Designing an antibody Fv against a YokE-like PH domain protein

The target is a YokE-like PH domain-containing protein from Bacillus, or possibly one domain of it: MIKQDLLYENELVKNYIQAYYKNQSGLSILAGNVFNSPNIPGTLVATNMRMFFYTEVMKVNKVLIEIDYKEIMKINEKKQSIGMLKTIPSIVVHHKEEEIFSTMGDLEAFSKLKSFFSVIPVNK

The starting antibody Fv has these heavy and light chains: VH: QVQLVQSGAEVKKPGSSVKVSCKASGGTFRDVGIHWVRQAPGQGLEWMGEIYPEYGAADYNQRFKGRVTITADESTSTAYMELSSLRSEDTAVYYCARSLLFGGPYGLDIWGQGTLVTVSS VL: DIVMTQTPLSLSVTPGQPASISCRSSQSLVDITGINDLHWYLQKPGQSPQLLIYEASNRASGVPDRFSGSGSGTDFTLKISRVEAEDVGVYYCMQRFDSPATFGQGTKLEIK

Backbone model:
Amino acid sequence: MIKQDLLYENELVKNYIQAYYKNQSGLSILAGNVFNSPNIPGTLVATNMRMFFYTEVMKVNKVLIEIDYKEIMKINEKKQSIGMLKTIPSIVVHHKEEEIFSTMGDLEAFSKLKSFFSVIPVNK
Amino acid sequence: QVQLVQSGAEVKKPGSSVKVSCKASGGTFRDVGIHWVRQAPGQGLEWMGEIYPEYGAADYNQRFKGRVTITADESTSTAYMELSSLRSEDTAVYYCARSLLFGGPYGLDIWGQGTLVTVSS
Amino acid sequence: DIVMTQTPLSLSVTPGQPASISCRSSQSLVDITGINDLHWYLQKPGQSPQLLIYEASNRASGVPDRFSGSGSGTDFTLKISRVEAEDVGVYYCMQRFDSPATFGQGTKLEIK
């Protein structure tokens, strides 16, 4: 559960959605040092200051990524490979790095994920 | 449908260990947590710990002071709970149960049939 | 540890009459997204527990609509609008807001 102490002073939650995060580093996952970045289930939380991704599957550091709105250069849709001959729709947030979010092929849930991102501020 | 099937009843002596298995059939251990809950005769429910089999992360109720170990084998869709240094007060029915990480329903939505562990000399 | 307190601990109900079970937590179970991490289970005689209500107010699949859950924060209620003979057993509330997960003491429901 996402506890109040994760919020900064005067930070207010505006929206949230369930999603999968594709971890690109390999160093932040429990499974060790493989090149594969698993798709991790969790909650995207949008506040008045930032968005962050929270997951219950981590023992420590349950916030895997946080993205200050001022750092977002671009948000676009892309097809993501999830294995042999399989692709799914995904959202890519471009800031310091590329962060990839999906619903693992659930198209109804993906439509809601697009709506979640449609109101996220992008730095011009 | 997904079912959780547990290993059979066991009779143990004080000081020994027991390892109870919990196998998922009709589904996988993808995007789930597996919980262990025990119930002493005539008593309520007591949470022992959980594991996320795909990720290997385990969390324990500290009341058991390191006597409990929870593991999982994703390739066989089987979770295990081992309780060491057994005492008579560890006599209970041991349940496994699952929680979904995505898509709901949430809470412990599927429970195993329970495994009776009797500790007596 | 979050202490979960159920009242009453025992309930004897005439068939067709309503029943109500209270669950109180020693601290708030609502997270920053407004979700209450409070769940209700029924353990019928000789059976494993079964999920009735998840996240305070959502009925699990196959649960009759005579069961309803309400409440937020520290105060939660399970209601049965018309008790039937099959509703006999022990009802538990549970939180997973903080580790360790904890259950209430249970409420035994019997038919008069």

The light chain meets the target's N-terminus, Met1 to Gln4, along with Leu7, Val13 and Tyr16. The heavy chain covers the target's strand residues Gln18 to Tyr20 and Pro41, and a loop bearing Glu56 and Val57. Numbering is sequential along each chain, and each trial modifies the template, the best design so far. All structures and outcomes here are computed predictions, untested by experiment.

Does heavy Y52E leave binding intact? No, it is predicted to impair binding severely. In CDR-H2, Tyr52 rests against the target's Glu56 and Val57, and with glutamate the Fv cannot be placed reliably. Trading an aromatic ring for a negative charge probably loses packing and repels Glu56.

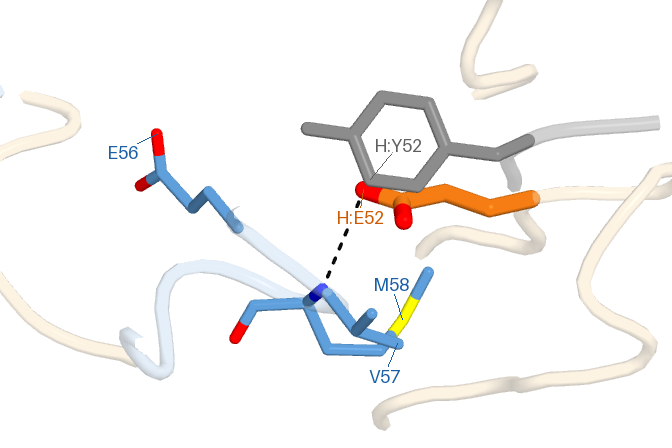
Heavy Y52E, with the old side chain gray, the new one orange, and target Glu56, Val57 and Met58 blue. Dashes in these pictures mark polar contacts in a single prediction; only those that persist from model to model count as bonds in the text.

Would light I32V make the Fv bind any differently? Yes, more strongly in the model. In CDR-L1, Ile32 forms a backbone-to-backbone hydrogen bond with target Ile2 and nestles among Ile2, Lys3, Gln4, Leu7 and Val13. Valine keeps all but the Lys3 contact, while heavy Tyr55 loses touch with target Pro41. The contacts do not explain the gain, though a smaller branched side chain may fit more easily. This becomes the template.

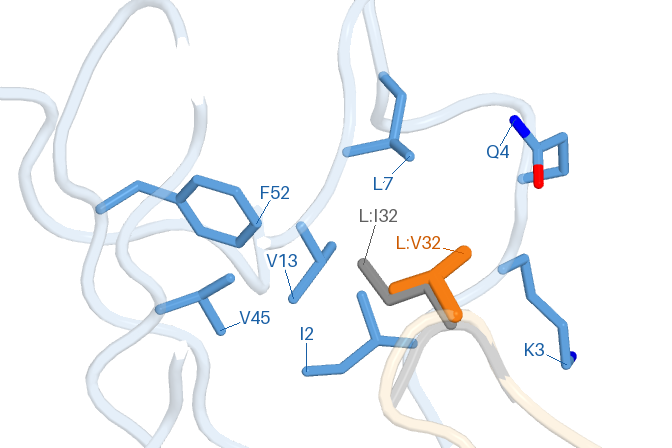
Light I32V among target Ile2, Lys3, Gln4, Leu7 and Val13.

Does heavy D31W/Y55I with light D31K cost us anything? Yes, much of the predicted binding is lost. In the template, heavy Asp31 hydrogen-bonds to target Tyr20, heavy Tyr55 touches target Val57, and light Asp31 hydrogen-bonds to the backbone of target Ile2. The variant has no dependable pose. Added bulk, a lost ring or a reversed charge could each be responsible.

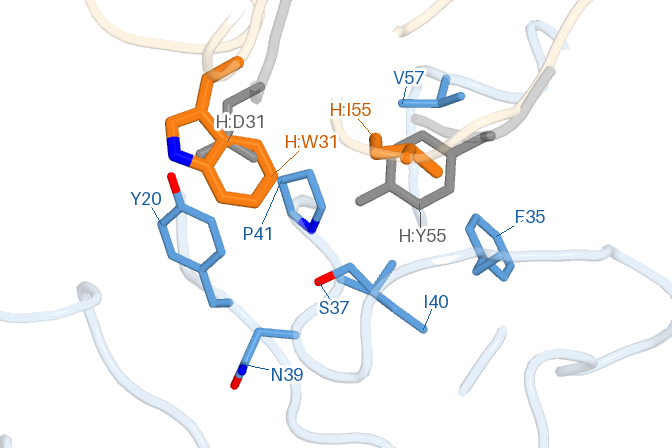
Heavy D31W/Y55I with target Tyr20, Phe35, Ile40, Pro41 and Val57.

What does heavy Y106W with light I35P/D98G do to binding? Predicted binding becomes far weaker. Beforehand, heavy Tyr106 grazes target Gln18, light Ile35 lies against target Met1 and Tyr16, and light Asp98 forms a salt bridge with target Lys3. Afterward, the model finds no convincing arrangement. Proline may distort CDR-L1 and glycine cannot make the salt bridge, but the substitutions cannot be judged separately.

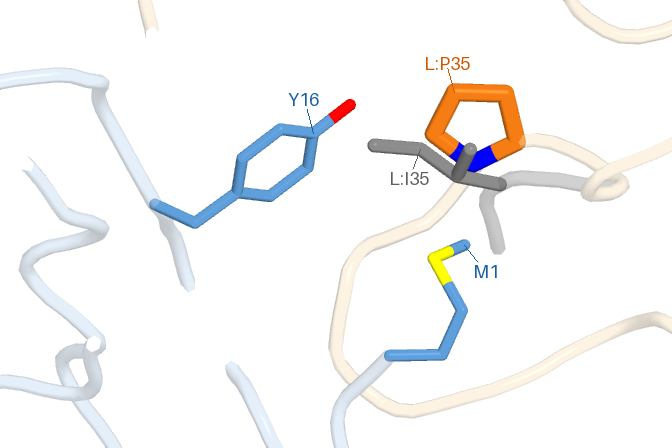
Light I35P, laid onto the earlier design's pose, beside target Met1 and Tyr16.

Does binding survive heavy D31S? Yes, and it is predicted to improve. In CDR-H1, serine keeps aspartate's hydrogen bond and packing with target Tyr20. Nearby, heavy Glu54 now reaches target Ser37, and heavy Tyr55 touches target Ile40 and hydrogen-bonds to the backbone of Asn39. A small, neutral partner for Tyr20 may let CDR-H2 settle closer. The substitution joins the template.

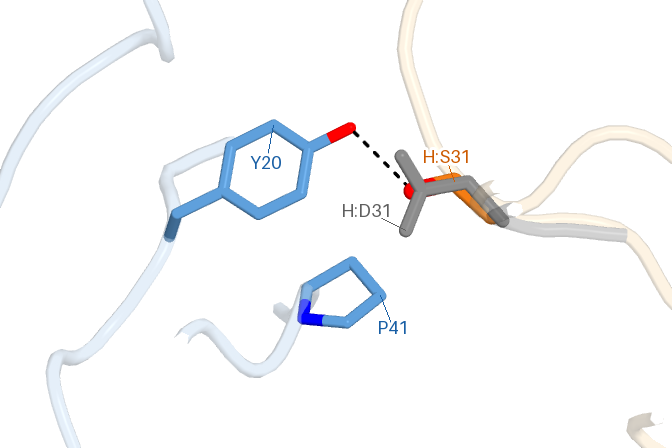
Heavy D31S beside target Tyr20 and Pro41.

Would heavy Y106G with light T33S/D37E change how the Fv binds? Yes, it is expected to bind far more weakly. Heavy Tyr106 only brushes target Gln18, while light Thr33 and Asp37 lean on target Tyr16 and Met1, respectively. No trustworthy pose emerges for the variant. Glycine might loosen CDR-H3, or the two conservative changes might disturb the fit of CDR-L1.

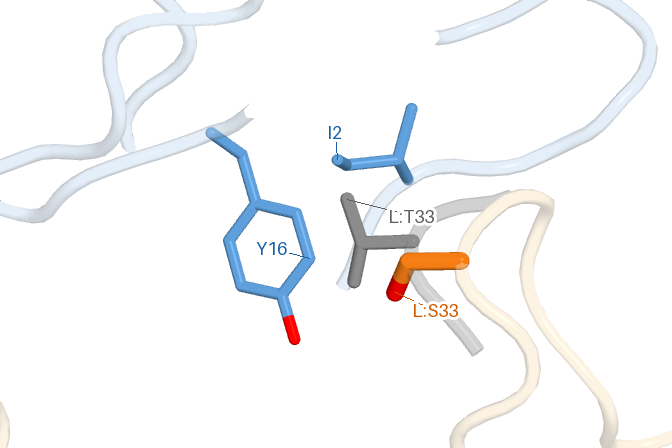
Light T33S beside target Ile2 and Tyr16.

Is there a price for heavy Y55F with light T33L/R96K? No, the design gains predicted binding. Heavy Phe55 gives up tyrosine's hydrogen bond to the target's Asn39 backbone but stays against Phe35, Ile40, Pro41 and Val57, a nonpolar patch suited to a plain ring. Where light Thr33 touches only target Tyr16, leucine also reaches Ile2, Val13 and Val45. Light residue 96 skims target Met1 as either arginine or lysine, and light Val32 regains target Lys3. Leucine's wider hydrophobic contact is a plausible contributor, though no substitution is isolated. All three enter the template.

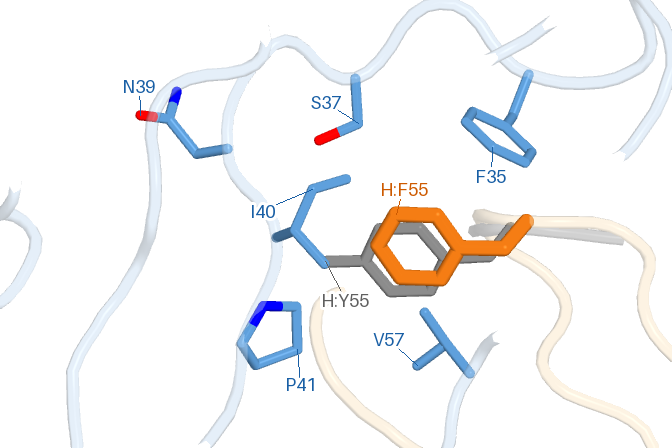
Heavy Y55F with target Phe35, Asn39, Ile40, Pro41 and Val57.

What consequence does light F97G have? Essentially none, as modelled binding is about the same. In CDR-L3, Phe97 contacts target Met1 and Lys3, and its backbone hydrogen-bonds to Lys3. Glycine hardly reaches Met1. Light Ile35 and Asp37 also leave Met1, and light Asp31 loses its hydrogen bond to target Ile2, while heavy Phe55 picks up target Pro38. The contacts do not explain why so much loss is tolerated. The template keeps Phe97.

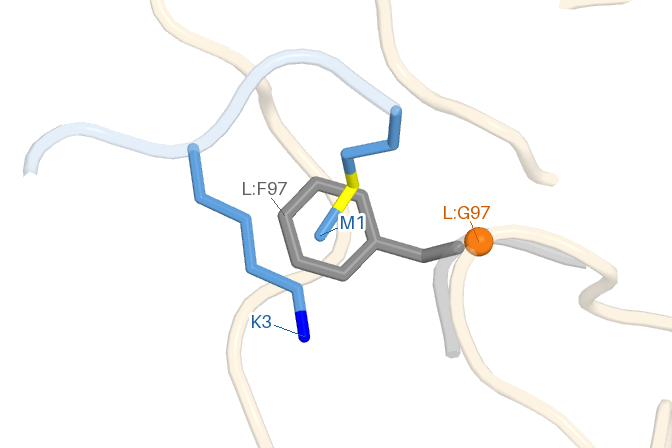
Light F97G beside target Met1 and Lys3.

Does heavy Y52V leave binding intact? No, it impairs predicted binding. Valine retains tyrosine's contact with target Val57 but not with Glu56, and heavy Asp59 newly touches target Lys59. The setback is milder than with glutamate, suggesting that a small nonpolar residue does part of the ring's job. Tyrosine stays.

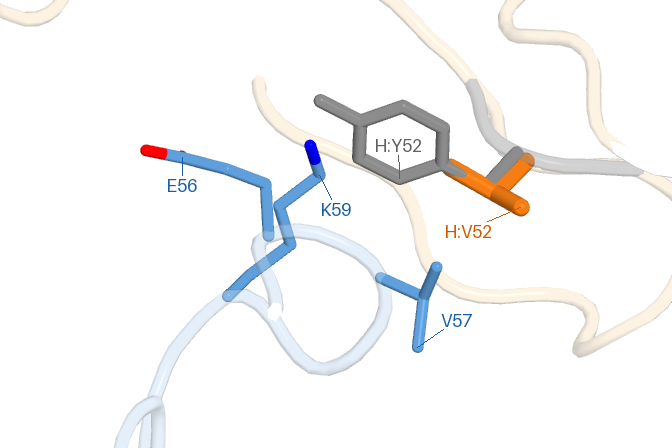
Heavy Y52V beside target Glu56, Val57 and Lys59.

Would light V32Y bind any differently from the template? Yes, far more weakly, according to the prediction. Tyrosine still touches target Ile2 and Leu7, but loses valine's backbone hydrogen bond to Ile2 and its contacts with Lys3, Gln4 and Val13. Since valine also beats isoleucine, this spot seems to have limited room, and a large ring may push the backbones apart.

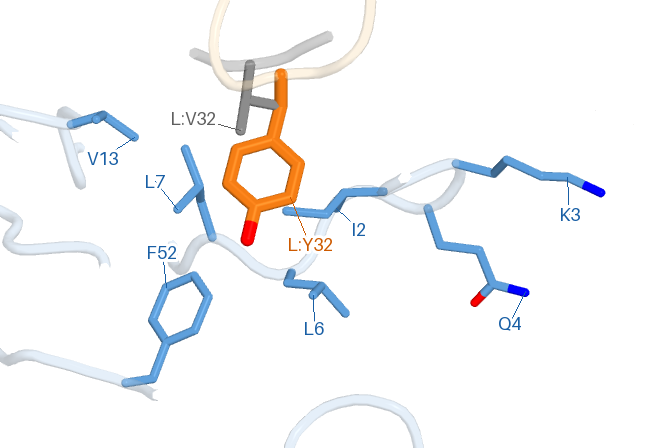
Light V32Y among target Ile2, Lys3, Gln4, Leu7 and Val13.

Does heavy F102W cost us anything? No, computed binding holds about level. In CDR-H3, Phe102 lies across target Gln18, Ala19, Tyr20 and Thr103. Tryptophan keeps these contacts and extends to Ala109. This surface apparently accommodates a larger ring without rewarding it, and the template keeps phenylalanine.

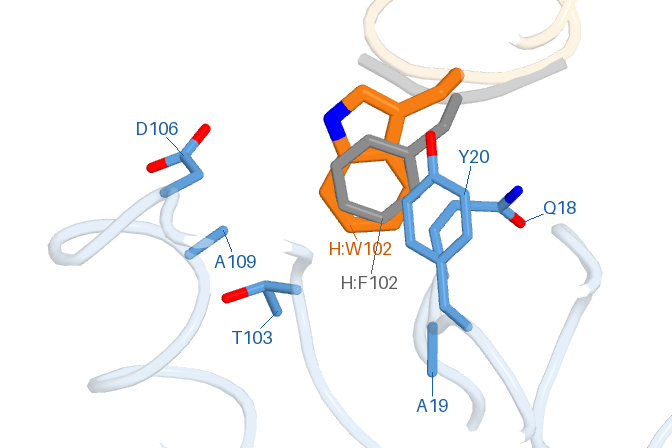
Heavy F102W with target Gln18, Ala19, Tyr20, Thr103 and Ala109.

What follows from light D31V? Binding is predicted to become much weaker. In CDR-L1, Asp31 sits against target Met1 and Ile2 and hydrogen-bonds to the Ile2 backbone, whereas valine leaves the pose uncertain. Its side chain cannot make that bond, but light F97G loses the same bond harmlessly. Aspartate's charge or its influence on loop shape may therefore matter more.

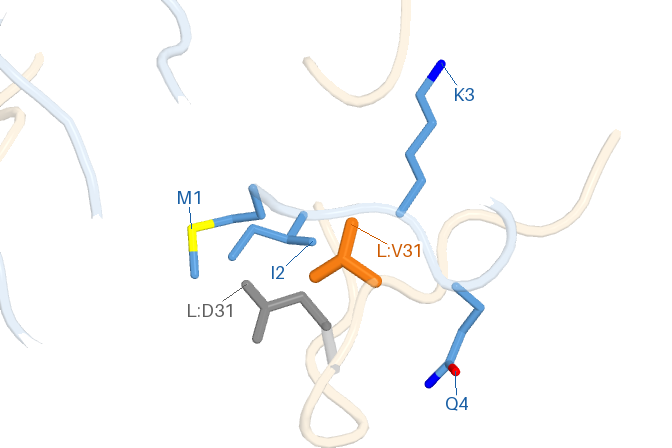
Light D31V beside target Met1, Ile2, Lys3 and Gln4.

Is binding preserved with heavy S31G? No, it weakens in the model. Serine hydrogen-bonds to target Tyr20 and rests against it, while glycine makes only glancing contact. Taken with the aspartate result, this suggests that a small, neutral polar side chain serves better than a charged one or none.

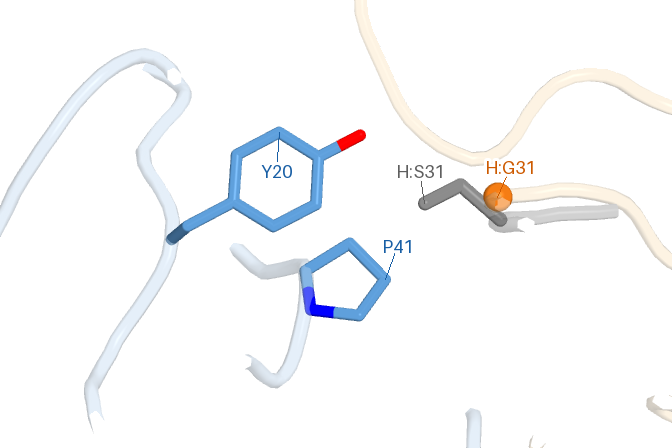
Heavy S31G beside target Tyr20 and Pro41.

Would heavy L101F with light L33M/D98Q alter binding? Yes, predicted binding is far weaker. Heavy Leu101 touches target Pro41, and phenylalanine adds Gln18, Ala19, Tyr20 and Gly42. However, light Met33 keeps only target Val13 and Tyr16, dropping Ile2 and Val45, and light Gln98 forfeits the salt bridge to target Lys3.

The heavy chain's other contacts shift too. Its Tyr52 trades target Glu56 for Pro41, its Glu54 hydrogen-bonds to target Tyr20, and its Phe55 reaches target Met58, while its Ser31 and Phe102 lose packing with target Tyr20 and Ala19, respectively. The new ring may crowd its neighbors, but the light chain losses could equally be responsible.

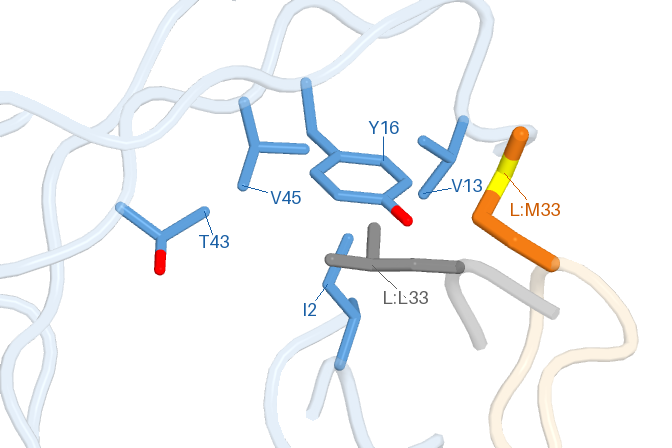
Light L33M with target Ile2, Val13, Tyr16, Thr43 and Val45.

The best design overall carries heavy D31S/Y55F and light I32V/T33L/R96K. Its interface is modelled with confidence, and it is predicted to bind far better than the starting Fv.

Its sequence is: VH: QVQLVQSGAEVKKPGSSVKVSCKASGGTFRSVGIHWVRQAPGQGLEWMGEIYPEFGAADYNQRFKGRVTITADESTSTAYMELSSLRSEDTAVYYCARSLLFGGPYGLDIWGQGTLVTVSS VL: DIVMTQTPLSLSVTPGQPASISCRSSQSLVDVLGINDLHWYLQKPGQSPQLLIYEASNRASGVPDRFSGSGSGTDFTLKISRVEAEDVGVYYCMQKFDSPATFGQGTKLEIK

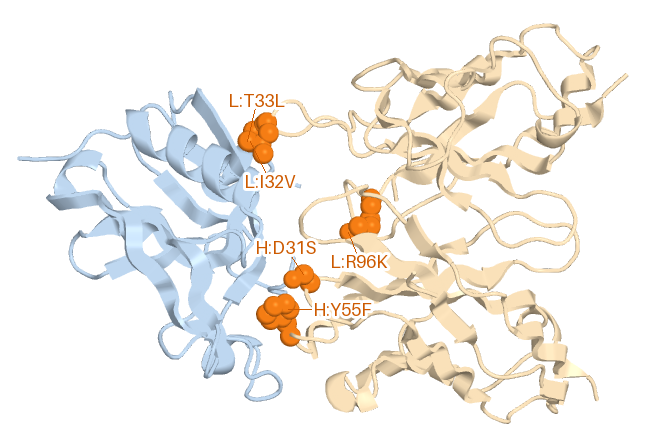
The whole final complex, with the target pale blue, the Fv pale orange, and side chains that differ from the start as orange spheres.

At the target's N-terminus, the predictions favor aspartate at light 31 and a compact valine at light 32, whose backbone pairs with target Ile2. Leucine at light 33 suits the adjoining hydrophobic patch, and aspartate at light 98 complements target Lys3, though both positions are tested only in combinations. The ring at light 97 appears dispensable.

On the heavy chain, the predictions favor a small, neutral hydrogen-bonding residue at 31 for target Tyr20, and tyrosine at 52 against target Glu56 and Val57. Phenylalanine at heavy 55 fits the patch around target Ile40, although its own contribution is unresolved, and either phenylalanine or tryptophan serves at heavy 102. The changes to avoid are a bulky ring at light 32, valine at light 31, glycine at heavy 31, and a small or, especially, acidic side chain at heavy 52.